The target is the SOS cell division inhibitor: MADPREHLDRFDQLMADLGRALSDQDWDRLVKLNRQVQPAAEPLMAALEAQELSADEVRTRLEEMQQLVEAMDQGAVRARQEAQDALKGVNQNRNAAKMYQNVSSNRPK

The starting nanobody, numbered sequentially rather than by an antibody scheme: QLQLVESGGGLVQAGGSMRLSCAASRNIRNFQMGWHRQAPGKQRELVAKIFVGYTSYADSVKGRFTISRDNTKNTVYLQMNSLKVEDTAVYYCAAVDPTTGESYWGQGTQVTVSS

Here is the predicted structure of the unmutated complex.
């Protein structure tokens, strides 16, 4: 049977990889790594049930990973909001230009 | 100490869907939550479990059942799709304190799948 510490080491490496990808805002890599999260957690849960790992060891890592995934989700929301705000700025500049044109047309009256 | 109340069971046709709910009397964030079932004349078996949002399933239900939790409502759900007659059972909600091994059980809710 595989050493349960090996499952912890794999999970810790995945968390490190996710953290780096999040810091780099590498969304393509984050998507690929995120797909590995649940399969990496399964051996930890099995080891917990087999009393091969303690509740504290497993809970700490799962909670930390959950925080990383939440940070990833929040980062994606922020990136989308910033893009939407940039589009609003473009639209507002176009609207201001139209307004200026309208004011200029009214002045010759 | 911790009370669990199941709801959502009943009669459903094969191929149908049903969602079970388990309301807890207090915060369940630190518990391993699970659904078990017991068919007539059979031993109780684990169906699904969830700990810190991470899940595990019996092979017989993988791809058809989904366990989830809402910590703000202290509630655990079991979404059951593509139901089969062999899914007929009393379904029990369970909570296990992983530090002490203490377990808490609901009263059960009957699910009957007709052909």
């Amino acid at each position: 049977m595989a050493d349960p510490r090996e499952h912890l080491d794999r999970f810790d490496q995945l968390m490190a990889d996710l953290g780096r990808a999040l810091s780099d805002q590498d969304w393509d890599r984050l998507v690929k790594l995120n797909r590995q999260v649940q399969p990496a957690a399964e051996p930890l849960m099995a080891a917990l049930e087999a009393q091969e790992l303690s509740a504290d060891e497993v809970r700490t890592r799962l909670e930390e990973m959950q925080q990383l995934v939440e940070a990833m989700d929040q980062g994606a929301v922020r990136a989308r909001q910033e893009a939407q705000d940039a589009l609003k700025g473009v639209n507002q500049n176009r609207n201001a230009a139209k307004m200026y044109q309208n004011v200029s047309s009214n002045r010759p009256k | 100490q911790l009370q669990l109340v199941e709801s959502g069971g009943g009669l459903v046709q094969a191929g149908g869907s049903m969602r079970l709910s388990c309301a807890a009397s207090r915060n369940i964030r630190n518990f391993q939550m699970g659904w078990h079932r017991q068919a007539p004349g059979k031993q109780r078996e684990l169906v699904a479990k969830i700990f810190v949002g991470y899940t595990s399933y019996a092979d017989s239900v993988k791809g058809r059942f989904t366990i989830s939790r809402d910590n703000t409502k202290n509630t655990v759900y079991l979404q059951m799709n593509s139901l089969k007659v062999e899914d007929t059972a009393v379904y029990y909600c369970a909570a296990v304190d992983p530090t002490t091994g203490e377990s808490y059980w609901g009263q059960g809710t009957q699910v009957t799948v007709s052909s």

All structures and effects on binding here are computed predictions, not measurements.

Could Q32R, Y54F and T100S give the nanobody a tighter hold on the target?

Result: No, the predicted hold is far looser. In the parent sequence, binder Tyr54 in CDR2 rests against the target's hydrophobic Val37, Ala41, Leu62 and Met65, while binder Gln32 and Thr100 make little or no contact. The candidate cannot be placed reliably on the target, so the cause is unclear.

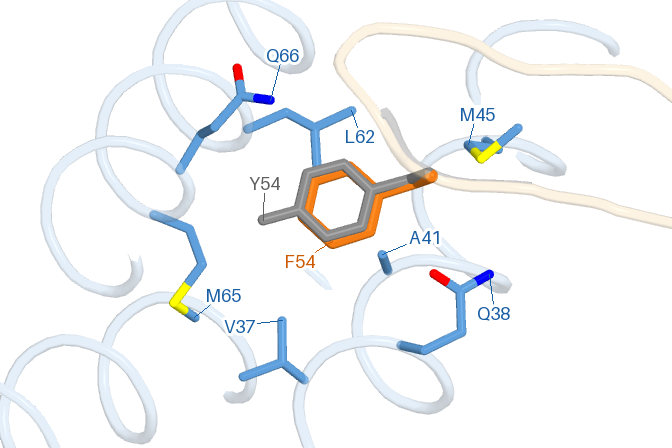
Y54F overlaid on the parent pose near target Ala41, Leu62 and Met65, with the old side chain gray, the new one orange and target residues blue. Dashes in these pictures mark polar contacts in a single prediction; the text goes by what most predictions agree on, which may be fewer bonds.

Is the combination of V52I, Y54A and P98F an upgrade over the parent sequence?

Result: No, it's a predicted downgrade, with no dependable pose. Binder Val52 originally touches target Arg59, Leu62 and Glu63, and binder Pro98 touches target Ala55. Both positions grow while Tyr54 loses its ring, so crowding and lost hydrophobic contact are both plausible.

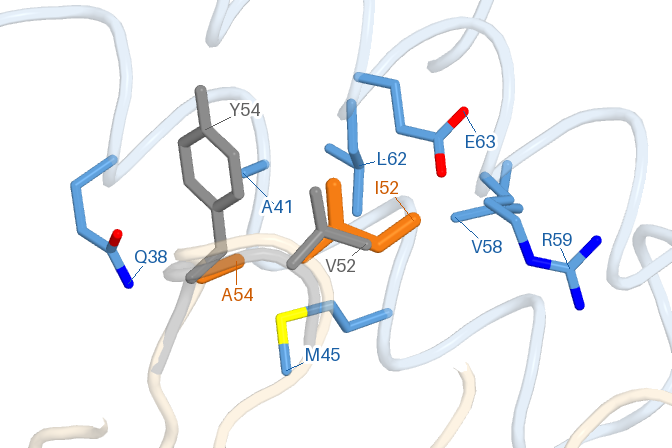
Y54A and V52I overlaid on the parent pose near target Ala41, Arg59 and Leu62.

Do F51W and V52Q reduce binding?

Result: Yes, predicted binding falls sharply. Binder Phe51 nestles among target Met45, Leu48, Arg59 and Leu62. Tryptophan may be too large for that space, and glutamine puts a polar group next door, but there is no trustworthy structure to check either idea.

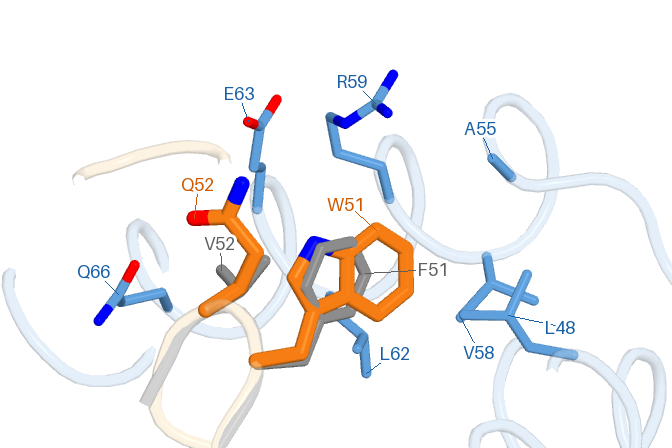
F51W and V52Q overlaid on the parent pose near target Leu48, Arg59 and Leu62.

Can I order F51E with Y54V without worrying about losing binding?

Result: No, binding is expected to drop steeply, and the pose is unresolved. Both aromatic rings leave the binder's CDR2. Burying a charge near target Met45 and Leu48 is probably costly, and valine lacks tyrosine's reach.

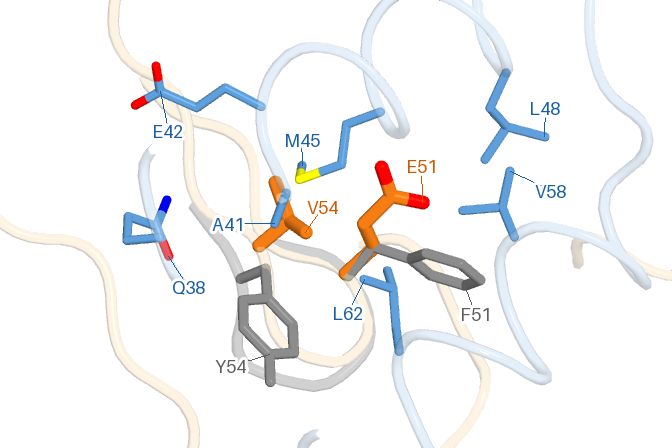
F51E and Y54V overlaid on the parent pose near target Ala41, Met45 and Leu48.

Could V52W, Y54V and T55L tighten the hold?

Result: No, the modelled hold is looser, with no clear placement. Binder Thr55 hydrogen-bonds to target Gln38 through its backbone, which leucine could in principle also do. Losing the ring at binder position 54 or adding bulk at 52 seems a likelier cause.

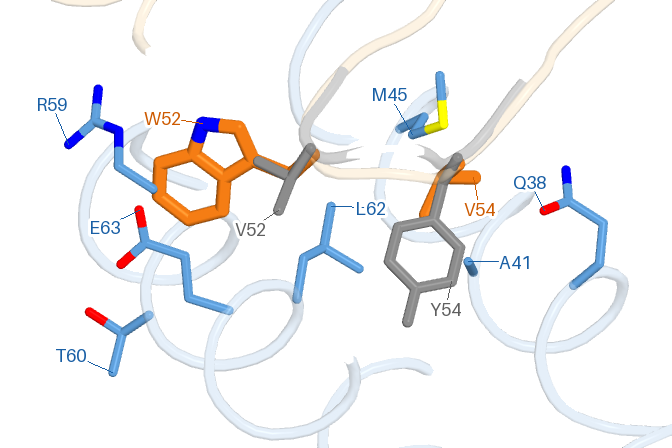
V52W and Y54V overlaid on the parent pose near target Ala41, Leu62 and Glu63.

Is F51L with Y54I an upgrade?

Result: No, it's a large predicted downgrade, and the pose is uncertain. Both replacements are hydrophobic, which suggests that greasiness alone is not enough. The target patch around Met45 and Leu62 may need the broad, flat faces of aromatic rings.

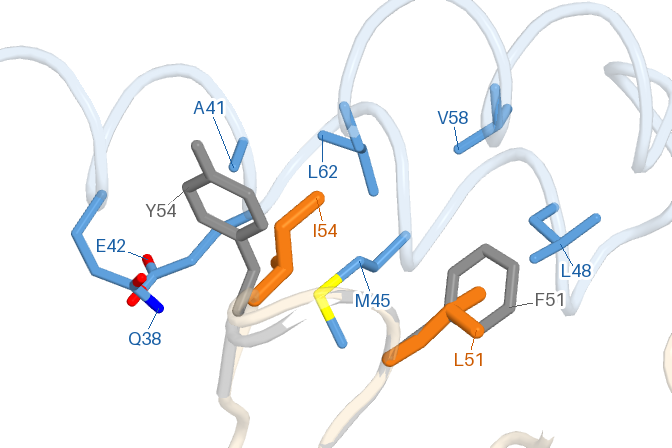
F51L and Y54I overlaid on the parent pose near target Met45 and Leu62.

Do K49Q, F51P and T55Y weaken binding?

Result: Yes, computed binding is much weaker, and no reliable pose emerges. Neutral glutamine cannot reproduce the salt bridge from binder Lys49 to target Glu49. Proline removes the binder's Phe51 ring and may also distort the loop.

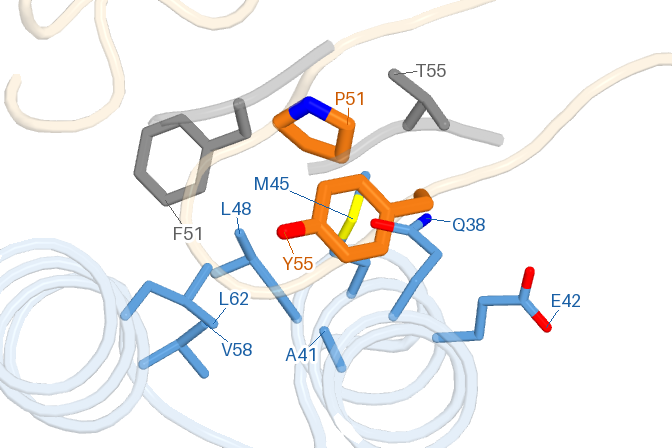
F51P and T55Y overlaid on the parent pose near target Gln38, Met45 and Leu48.

Can I order V52L with T55D and expect to keep binding?

Result: No, binding is predicted to drop even with both rings intact. Leucine may fit poorly beside target Arg59 and Leu62, or aspartate may be unwelcome near target Gln38. The new contacts are too uncertain to tell.

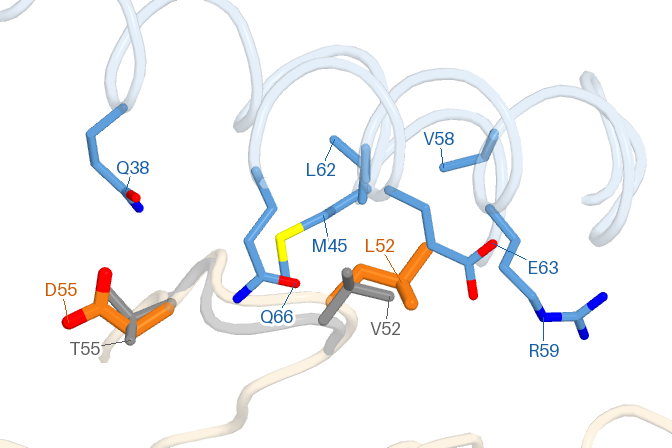
V52L and T55D overlaid on the parent pose near target Gln38, Arg59 and Leu62.

Could V52E and P98V give a firmer grip?

Result: Yes, the predicted grip is firmer, and this candidate becomes the parent sequence. Binder Glu52 still lies against target Arg59 and Leu62 and adds a salt bridge to that arginine, despite the like charge of target Glu63 nearby. In CDR3, Val98 keeps contact with target Ala55 and reaches Leu48. Binder Gln32 and Lys49 also pick up target Met45. Charge pairing and wider hydrophobic contact may both help.

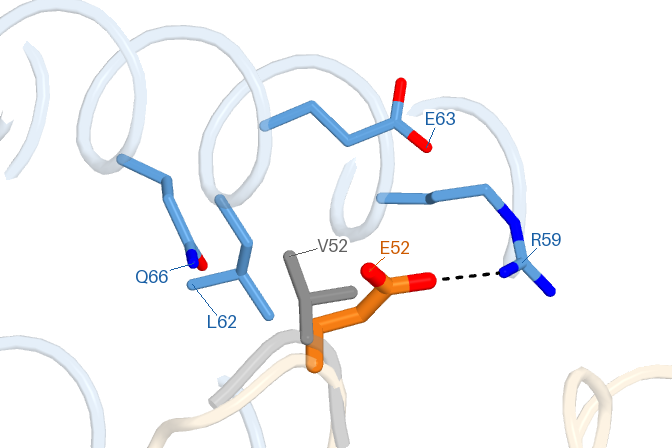
V52E beside target Arg59, Leu62 and Glu63.

Is the set G53T, Y54F and T100S an upgrade?

Result: No, it's a predicted sideways move, so the parent sequence stays. Binder Thr53 reaches target Gln66, while Ser100 on the binder only grazes target Gln51. Binder Phe54 loses tyrosine's hydrogen bonds to the target backbone at Leu62 and Gln66 but keeps the hydrophobic contacts, suggesting that the ring matters more than the hydroxyl. This also casts suspicion on Q32R in the first candidate, although the parent sequence differed.

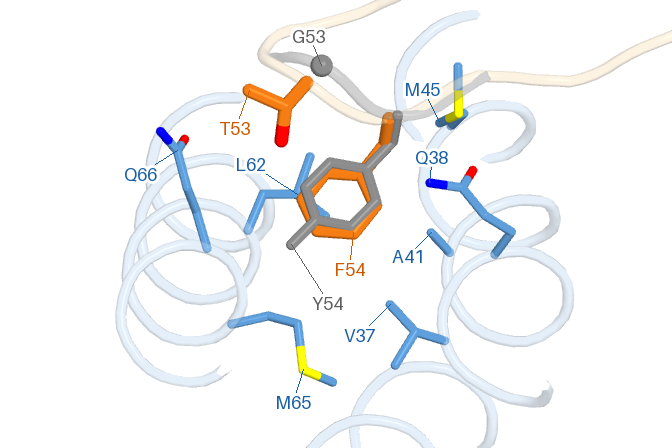
Y54F and G53T beside target Leu62, Met65 and Gln66.

Do G53D, T55K and V98L reduce binding?

Result: No, predicted binding rises greatly, and all three are carried forward. Binder Asp53 now touches target Gln66, and binder Lys55 keeps the backbone hydrogen bond to target Gln38 while losing threonine's side-chain bond. Binder Leu98 contacts target Leu48 but no longer Ala55. Elsewhere, binder Phe51 gains target Met45, binder Gln32 switches its hydrogen bond to target Glu49, and binder Arg29 loses a salt bridge to target Glu63. These trades don't readily explain so large a gain.

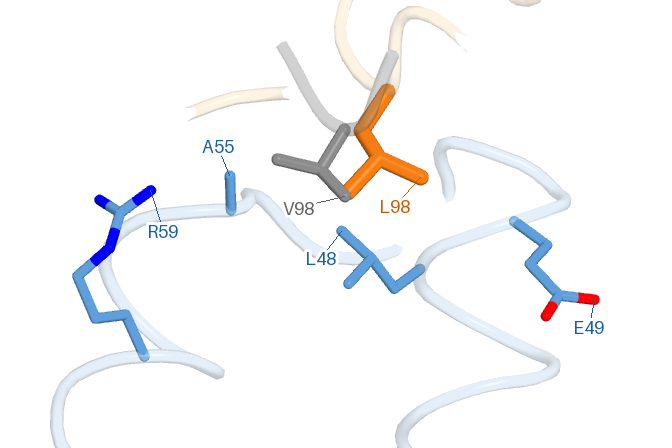
V98L beside target Leu48 and Ala55.

Can I order Y54T with T100Q without risking binding?

Result: No, a steep drop is predicted, with no settled pose. Binder Tyr54 now spans target Gln38, Ala41, Glu42, Met45 and Leu62, a surface too broad for threonine. Binder Thr100 is peripheral, so the missing ring is the likelier cause.

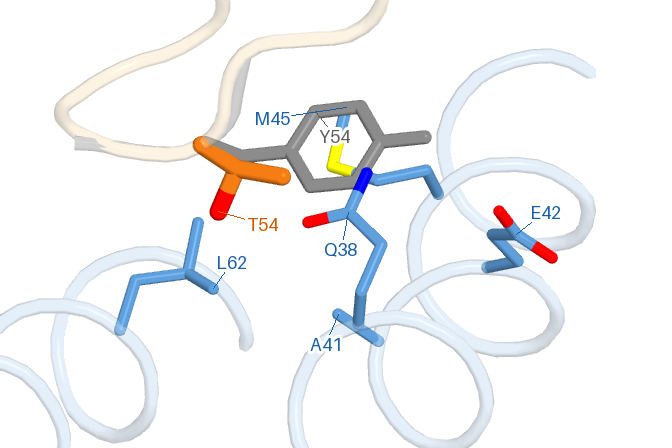
Y54T overlaid on the parent pose near target Ala41, Met45 and Leu62.

Could Q32N, E52V and D53K strengthen the hold?

Result: No, the computed hold is far looser, and the placement is unreliable. Valine cannot form the salt bridge to target Arg59, and the shorter asparagine may miss target Glu49. Lysine also reverses the binder's charge beside target Gln66. Any of these could contribute.

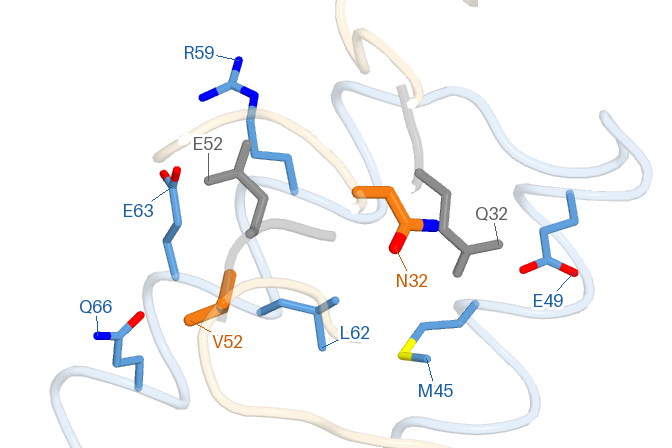
E52V and Q32N with target Glu49, Arg59 and Leu62.

Is N30D with Q32L an upgrade?

Result: Yes, it's a predicted upgrade, and both CDR1 substitutions join the parent sequence. Binder Asp30 turns a hydrogen bond with target Arg59 into a salt bridge, though it sits near the like charge of target Asp56. Binder Leu32 gives up a hydrogen bond to target Glu49 but still leans against it. The added charge pair is a plausible explanation, but neither substitution is tested alone.

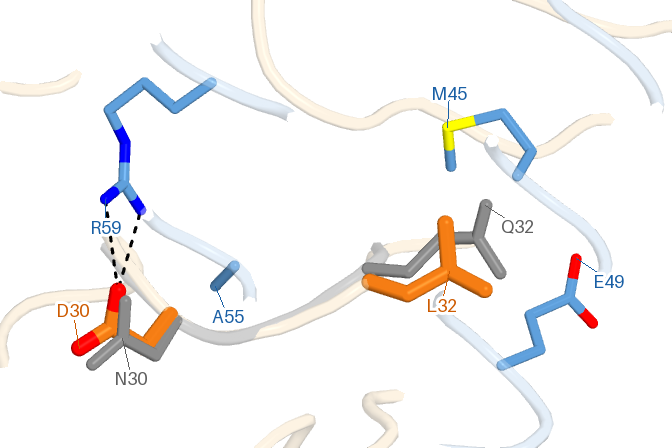
N30D and Q32L with target Glu49 and Arg59.

Do R29Y and G101Y cut into binding?

Result: Yes, predicted binding falls heavily. Binder Tyr29 keeps the backbone hydrogen bond to target Arg59, adds another hydrogen bond and removes a like-charge pairing. Binder Tyr101 reaches target Leu48, Glu49 and Gln51, where glycine hardly made contact. Meanwhile, binder Phe51 loses target Ala55, and binder Thr99 loses its backbone bond to target Gln51. The new bulk may unsettle its neighbours, but the contacts don't account for the size of the loss.

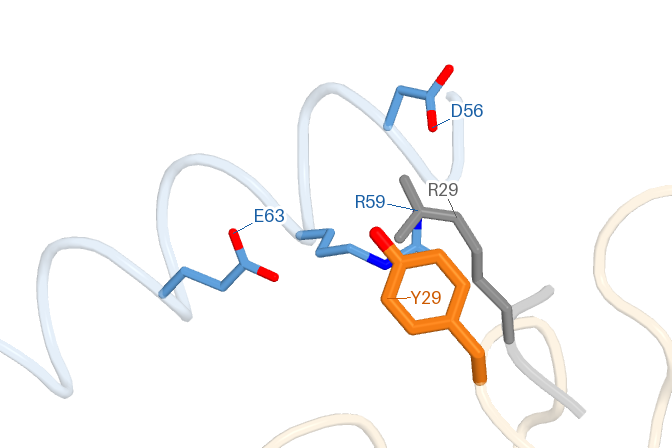
R29Y beside target Asp56, Arg59 and Glu63.

Can I safely order Y54K, S56G and L98H?

Result: No, binding is expected to fall a long way, and no convincing pose remains. Lysine brings charge to target Ala41, Met45 and Leu62, while histidine brings polarity to target Leu48 and Ala55. Both probably suit these hydrophobic surfaces poorly, and glycine may loosen the binder's backbone.

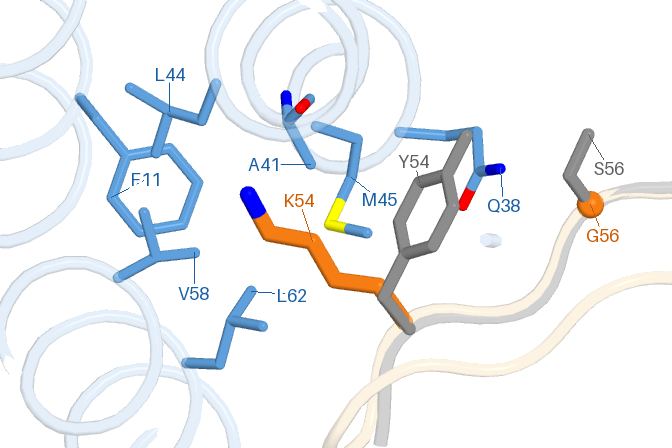
Y54K and S56G overlaid on the parent pose near target Ala41, Met45 and Leu62.

Could F51Q and T100H give a tighter hold?

Result: No, the predicted hold is much looser, with no clear pose. Binder Phe51 is surrounded by target Met45, Leu48, Ala55, Val58, Arg59 and Leu62, whereas binder Thr100 only brushes target Gln51. A polar amide in that largely hydrophobic pocket is the more probable problem.

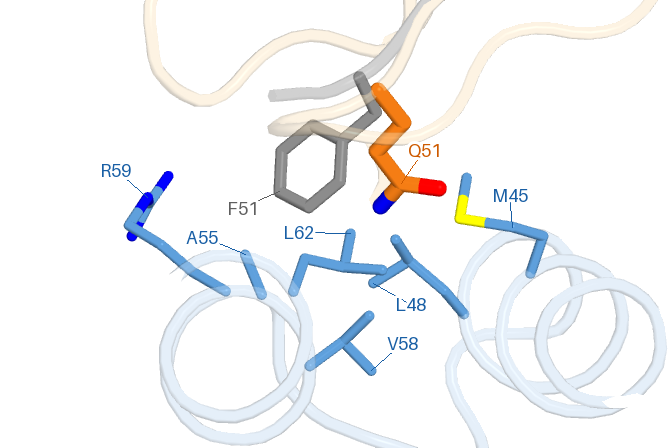
F51Q overlaid on the parent pose near target Met45, Leu48, Val58 and Leu62.

Is the combination of D30Y, E52W and K55Y an upgrade?

Result: No, it's a major predicted downgrade. The new rings all find target contacts: tyrosine at 30 with Arg59, tryptophan with Leu62, Glu63 and Gln66, and tyrosine at 55 with Gln38. But the salt bridges to target Arg59 vanish, the pose shifts, and binder Arg29 lets go of that arginine. Extra bulk appears to be a poor replacement for charge pairing here.

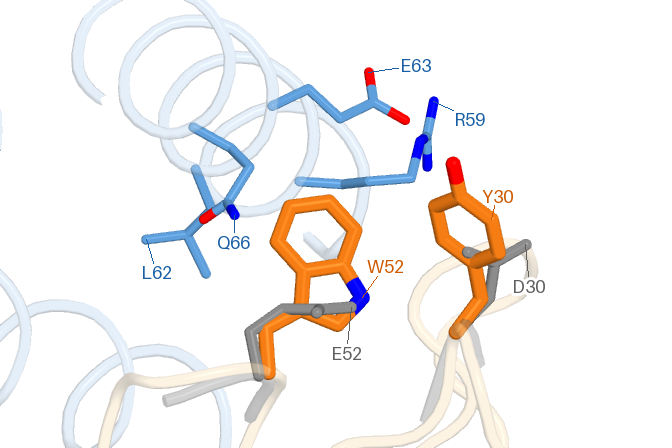
E52W and D30Y near target Arg59, Leu62 and Glu63, with the parent binder overlaid on the new pose.

Do E52Y, T99Q and G101H reduce binding?

Result: Yes, computed binding drops sharply, leaving the pose in doubt. Tyrosine removes a charged partner of target Arg59, and the CDR3 substitutions may disturb the backbone bond from binder Thr99 to target Gln51. Their effects cannot be separated.

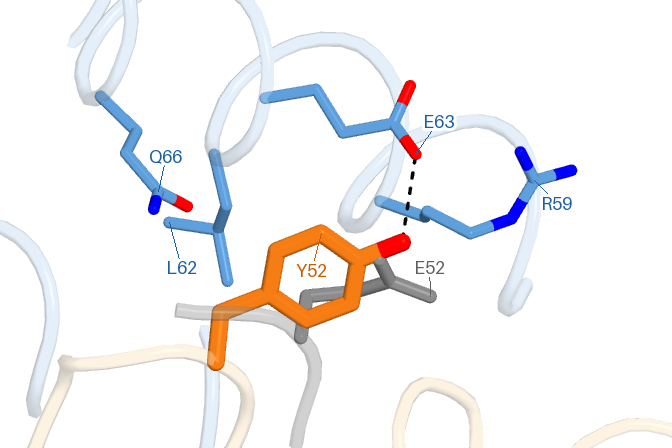
E52Y beside target Arg59, Leu62 and Glu63.

The best design overall carries N30D, Q32L, V52E, G53D, T55K and P98L. It is predicted to bind far better than the start, with moderate confidence in its modelled interface.

Its sequence is: QLQLVESGGGLVQAGGSMRLSCAASRNIRDFLMGWHRQAPGKQRELVAKIFEDYKSYADSVKGRFTISRDNTKNTVYLQMNSLKVEDTAVYYCAAVDLTTGESYWGQGTQVTVSS

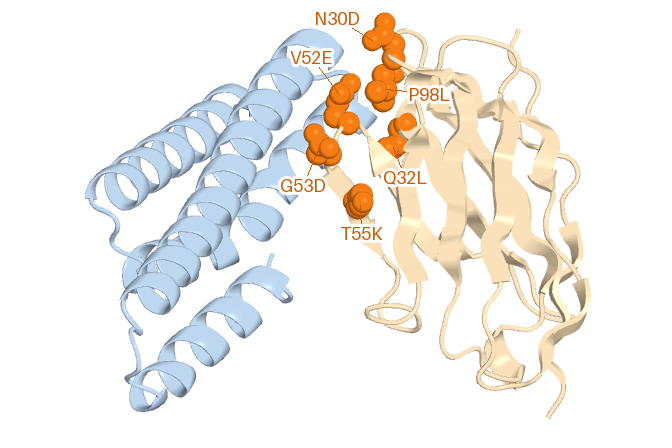
The final complex, with the target pale blue, the binder pale orange and side chains that differ from the start as orange spheres.

For this target, the predictions favor an aromatic core in CDR2. Keep binder Phe51 in the pocket around target Met45, Leu48 and Leu62, and keep a ring at binder position 54, where tyrosine serves and phenylalanine can be tolerated. Every candidate that replaces Phe51 or removes the ring at 54 fares worse, though always alongside other substitutions.

Around that core, they favor acidic side chains at binder positions 30 and 52 to pair with target Arg59, and binder Lys49 opposite target Glu49. An aliphatic residue at binder position 98 suits target Leu48. Binder Leu32, Asp53 and Lys55 belong to improved combinations, although their individual worth is unknown, and the backbones at binder positions 55 and 99 hold target Gln38 and Gln51. Avoid small, polar or charged replacements for the core rings, and be wary of adding large aromatics around the rim, where new contacts can come with weaker predicted binding.